Student: The target is a bacterial terminase large subunit gp17-like C-terminal domain-containing protein, with this sequence: MTWVDIRTAYPNQWLIVEALEAYTDAQSQRILSRIAVIESCGDGGAAMKRYRELHNEYPSRELYFVHTSRQNLDIQERHWLGVRRGAAKVS

The starting binder is a nanobody: ELQLVESGGGLVQAGGSLTVSCAASGFTSSIKTMGWSRQAPGKERELVAMIENDGLTAYADTVEGRFTISRDNAKNTLYLQMNSLKPEDTAMYYCVATEGYAFDLYNPREAYWGQGTQVTVSG

How does it sit on the target?

Tutor: Mostly through CDR3. With each chain numbered sequentially, binder G100, Y101 and F103 form backbone hydrogen bonds with target D74, L73 and F65. Binder A102 nestles among target Y64, V66, L73 and I75, while Y106 lies against a target helix. In CDR2, E52 and D54 form salt bridges with target R70. All structures here, and all gains, losses and neutral effects, are computed rather than measured.

Student: Does E110R in the binder improve complementarity at the interface?

Tutor: Yes, predicted binding improves. In CDR3, E110 only rests against target Y64. Arginine hydrogen-bonds to Y64, contacts target E62 and makes a salt bridge with target E77. A positive charge probably suits this acidic patch, despite target R30 nearby. This mutant becomes the template, the best design so far, on which further edits are made.

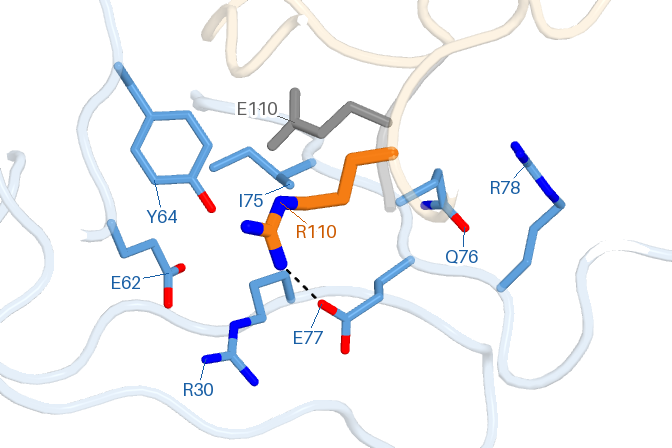
E110R near target E62, Y64 and E77, with the old side chain gray, the new one orange and target residues blue. Dashes in these pictures mark polar contacts in a single prediction; the text counts only contacts that most of the models share.

Student: Could you help me understand how R110N affects recognition of the target?

Tutor: Recognition is predicted to suffer. Asparagine hydrogen-bonds to the target backbone at Q76 and R78, but gives up E62, Y64 and the E77 salt bridge. The shorter, neutral side chain seems a poor trade, so the template keeps R110.

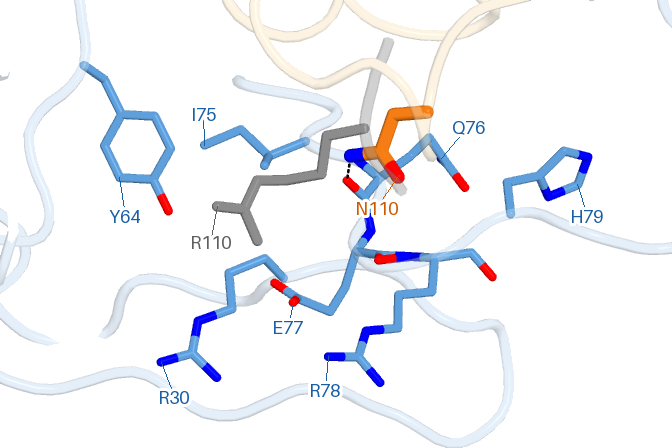
R110N beside target Y64, Q76, E77 and R78.

Student: What's the binding verdict on D104Y?

Tutor: Unfavorable: weaker predicted binding. D104, in CDR3, hydrogen-bonds to target Y51 and touches Y64. Tyrosine instead meets target I75 and the backbone of Q76, while binder P108 and A111 lose their hydrogen bonds to target R78. The large ring apparently cannot fill aspartate's role, and D104 stays.

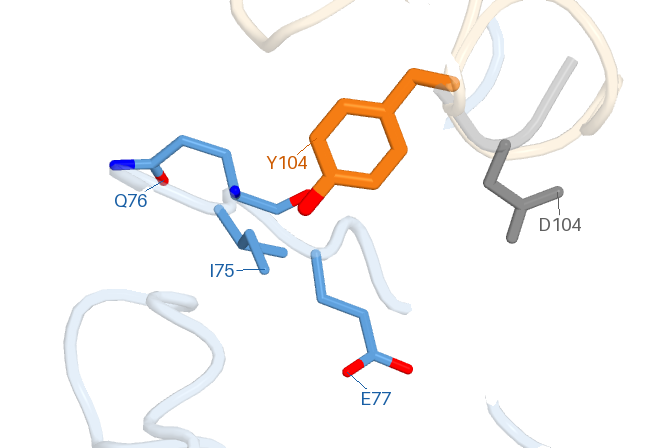
D104Y near target I75, Q76 and E77, with the old binder laid onto the new pose.

Student: Does F103Y make the interface more complementary?

Tutor: Yes, modelled binding improves. In the template, F103 lies against target F65 and pairs with its backbone. Tyrosine keeps both interactions and also reaches target W14, as phenylalanine does in the starting design. Binder M50 gains contact with target M48 and F65, and binder R109 forms a salt bridge with target E77. Fuller coverage of the aromatic patch may explain the gain. Y103 joins the template.

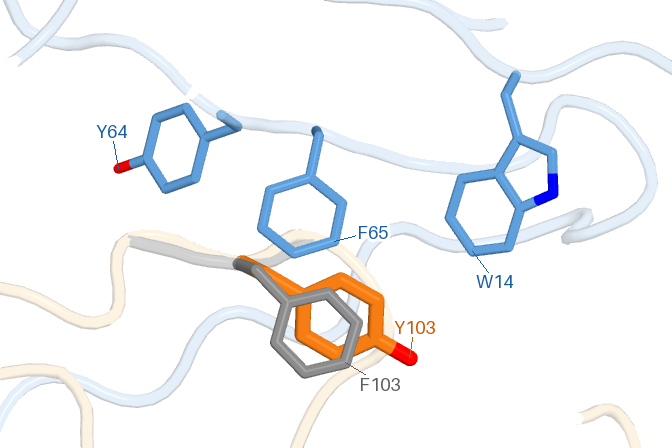
F103Y beside target W14, Y64 and F65.

Student: How does R110T affect recognition?

Tutor: It suffers in the prediction. Arginine now spans target Y64, I75 and E77, with its hydrogen bond and salt bridge intact, whereas threonine only grazes the target loop from I75 to R78. Like asparagine, it probably lacks the reach and charge for this site. R110 remains.

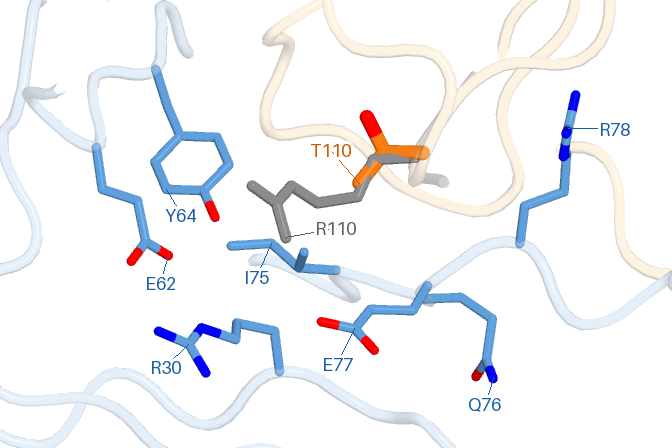
R110T with target Y64 and the loop from I75 to R78.

Student: What's the verdict on E52W?

Tutor: Strongly unfavorable: much weaker predicted binding. This CDR2 glutamate forms a salt bridge with target R70, while tryptophan leans on target W14 instead. The aromatic contact seems not to repay the lost charge pair, and the added bulk may also cost something. The template retains E52.

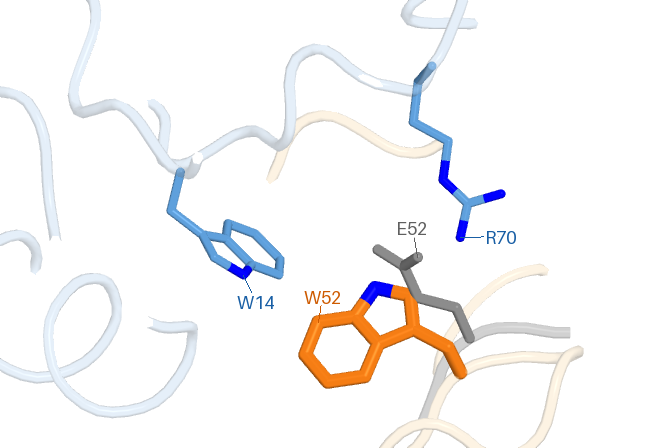
E52W near target W14 and R70.

Student: Does A102G improve the fit?

Tutor: No, computed binding worsens greatly. Alanine's methyl group sits among target Y64, V66, L73 and I75, but glycine merely brushes target F65. The pose shifts, and binder Y101 loses its backbone bond to target L73. Removing the methyl probably empties a small hydrophobic pocket and loosens CDR3. A102 is kept.

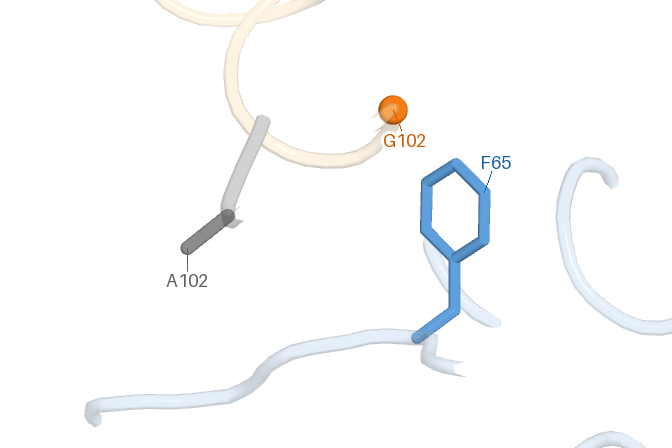
A102G near target F65, with the old binder laid onto the new pose.

Student: I wonder what D54S+R109S does to recognition.

Tutor: It is expected to suffer badly. Binder D54 loses its salt bridge with target R70, and R109, in CDR3, loses both its salt bridge with target E77 and its backbone bond to R78. Neither serine finds a lasting partner, and the binder shifts, with its M50 leaving target M48 and F65. This mutant cannot tell us which edit costs more, and neither is carried forward.

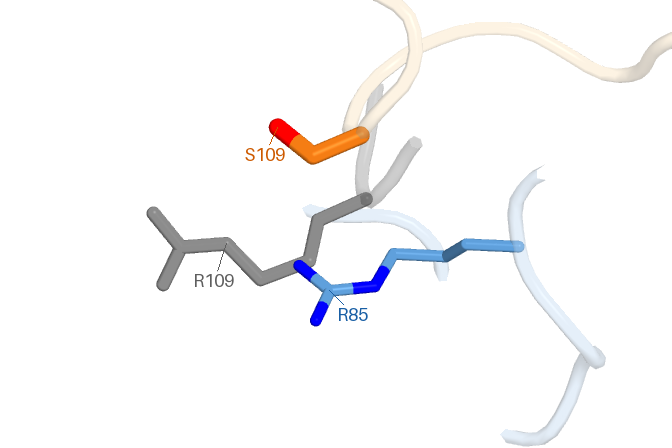
R109S with target R85, the old binder laid onto the new pose.

Student: What's the binding verdict on G100S+Y106F?

Tutor: Strongly favorable: much stronger predicted binding. Both edits are in CDR3. G100 pairs with the backbone of target D74, whereas serine hydrogen-bonds to the backbone of target Q76. F106 keeps tyrosine's contacts with Y51, R52 and H55 on the target helix and adds a hydrogen bond from its own backbone to Y51. Framework L47 also gains contact with target Y51. Serine may steady the loop, and phenylalanine may settle better on the helix, but neither can take the credit alone. Both enter the template.

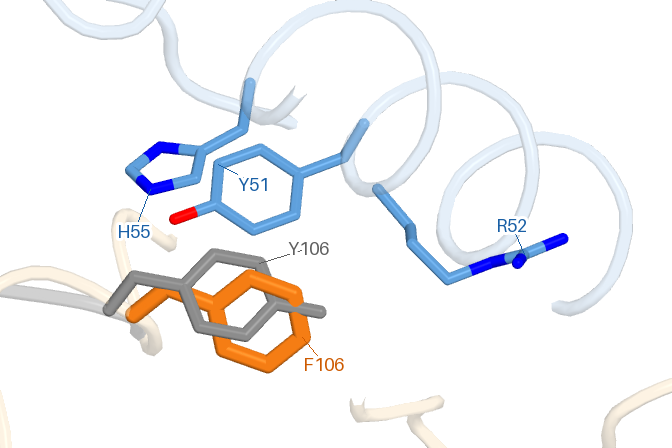
Y106F against target Y51, R52 and H55.

Student: Does D104P improve complementarity?

Tutor: No, predicted binding worsens sharply. Proline still touches target Y64 but loses aspartate's hydrogen bond to target Y51. Binder L47 also leaves target Y51 and F65, and binder S100 releases target Q76. Since tyrosine here also forfeits the Y51 bond, that bond probably matters, and proline's rigidity may add strain. The template keeps D104.

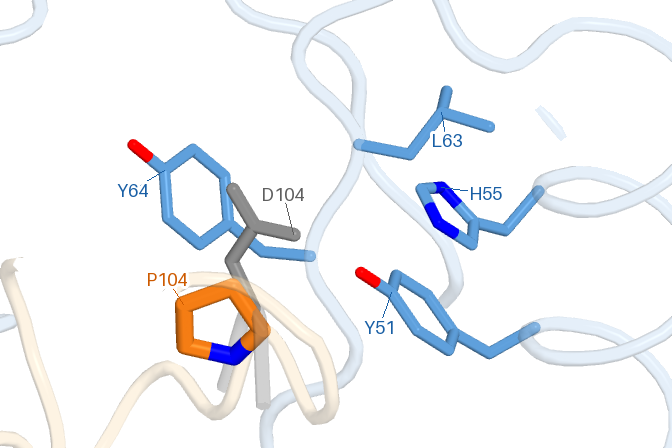
D104P near target Y51, H55, L63 and Y64.

Student: How well does the binder recognise the target with Y103A+F106Y?

Tutor: Far less well, by the prediction. A103 keeps its contact and backbone pairing with target F65 but cannot reach W14. Restoring tyrosine at binder position 106 preserves the helix contacts, though its backbone bond to target Y51 disappears, as does that of neighboring L105. Either the missing ring or the returning hydroxyl could contribute, and the template takes neither edit.

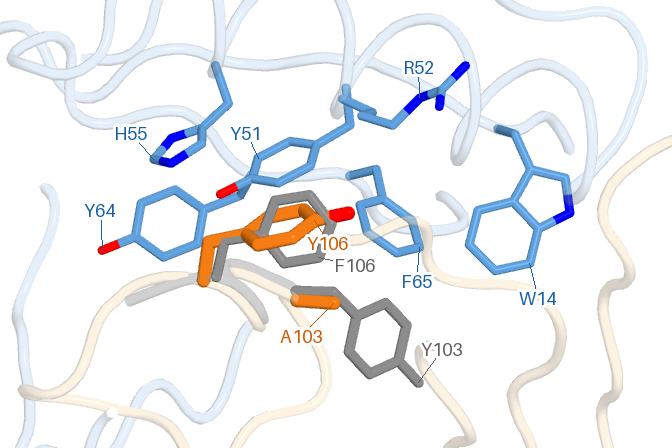
Y103A+F106Y with target W14, Y51, R52, H55 and F65.

Student: And the verdict on A102I+Y112D?

Tutor: Very unfavorable: far weaker modelled binding. Isoleucine touches the same target pocket as alanine, yet binder residues 101 and 102 both lose their backbone bonds to target L73. Perhaps the larger side chain props the backbones apart. At the end of CDR3, D112 replaces tyrosine's packing against target R78 with a salt bridge. That looks attractive, but its separate effect is unknown. Both edits are dropped.

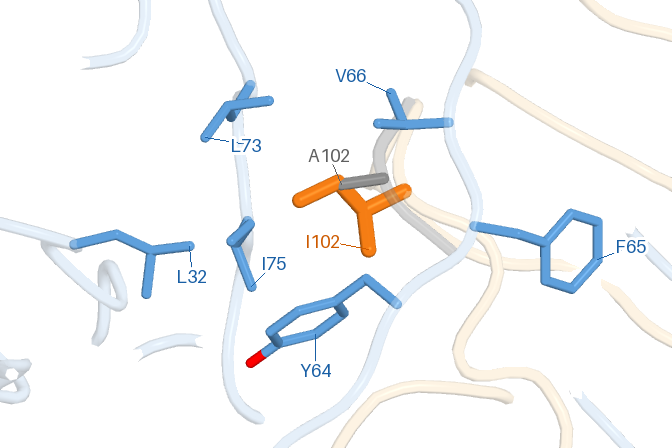
A102I among target Y64, V66, L73 and I75.

Student: Does Y101R give a better match to the target?

Tutor: No, predicted binding is about unchanged. Like tyrosine, arginine lies against target R70 and D74 and pairs with the backbone of L73. It adds a salt bridge and a backbone bond to D74, but brings positive charge close to R70. These effects may cancel, and Y101 stays.

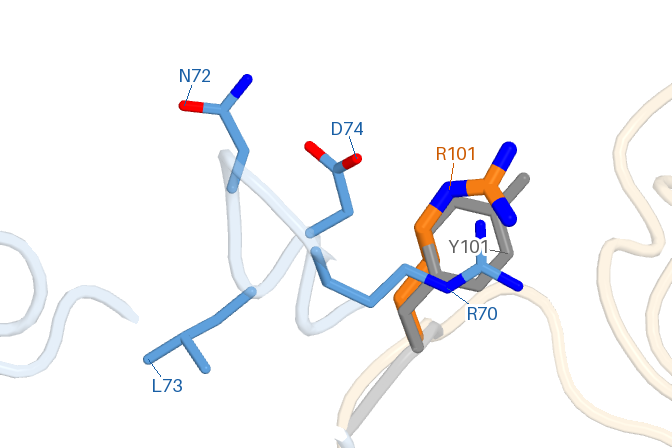
Y101R beside target R70, N72, L73 and D74.

Student: Could you explain the effect of R110G on recognition?

Tutor: Computed recognition suffers severely. Glycine only skims target Q76 and R78, leaving nothing of arginine's interactions with E62, Y64 and E77. Farther away, binder A102 loses contact with target V66, so added loop flexibility may compound the loss of the side chain. The template holds on to R110.

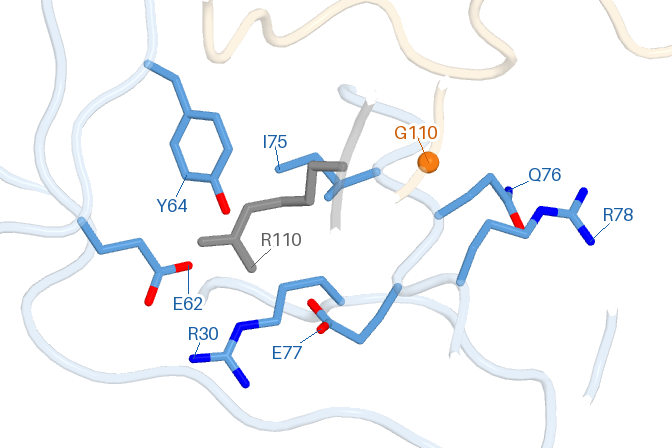
R110G near target E62, Y64, Q76, E77 and R78.

Student: What's the binding verdict on D54Q?

Tutor: Indifferent: no real predicted change. Glutamine gives up the salt bridge with target R70 and makes no stable contact in its place. That bridge therefore looks dispensable, perhaps because binder E52 also pairs with R70. This points toward R109S as the costly part of D54S+R109S, although serine and glutamine need not behave alike. D54 remains.

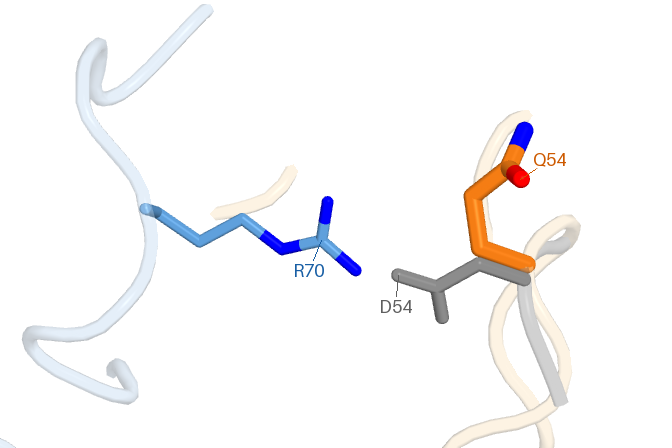
D54Q near target R70.

Student: Does M50S+Y103W improve complementarity?

Tutor: No, binding is predicted to worsen greatly. M50, in CDR2, covers target M48 and F65, while serine hardly reaches M48. W103 still touches target F65 but loses both the backbone pairing with it and the W14 contact. Serine may leave a gap, and tryptophan may be too bulky to sit as tyrosine does, but their effects cannot be separated. The template is unchanged.

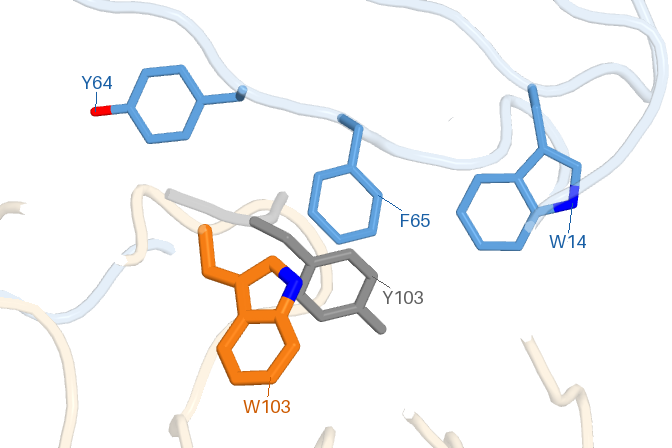
Y103W beside target W14, Y64 and F65.

Student: Which design comes out best overall?

Tutor: The one carrying G100S+F103Y+Y106F+E110R. Its predicted binding is far better than that of the starting design, and its interface is modelled with confidence. Its sequence is: ELQLVESGGGLVQAGGSLTVSCAASGFTSSIKTMGWSRQAPGKERELVAMIENDGLTAYADTVEGRFTISRDNAKNTLYLQMNSLKPEDTAMYYCVATESYAYDLFNPRRAYWGQGTQVTVSG

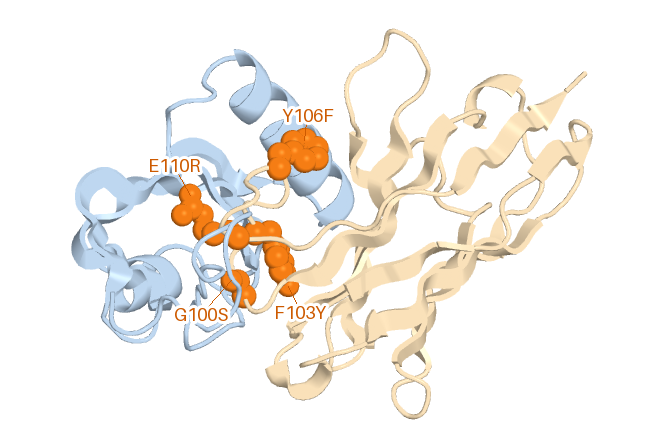
The whole final complex, with the target pale blue, the binder pale orange and side chains that differ from the start as orange spheres.

Student: So what does this target want from a binder?

Tutor: The predictions favor a CDR3 whose residues 101 to 103 pair with the target backbone at L73 and F65. Along that stretch, they favor a small alanine at 102 for the hydrophobic pocket and tyrosine at 103 over target W14 and F65. They also prefer aspartate at 104 to hydrogen-bond with target Y51, and a long, positive arginine at 110 to reach target E62, Y64 and E77. Serine at 100 and phenylalanine at 106 are favored as a pair. In CDR2, E52 facing target R70 looks worth keeping, while position 54 tolerates glutamine, much as CDR3 position 101 tolerates arginine.

They argue against short, neutral residues at binder position 110, glycine at 102, tyrosine or proline at 104, and tryptophan at 52. The evidence against shrinking M50, Y103 or R109, enlarging A102 or Y103, or replacing Y112 comes only from paired edits, so it is less certain.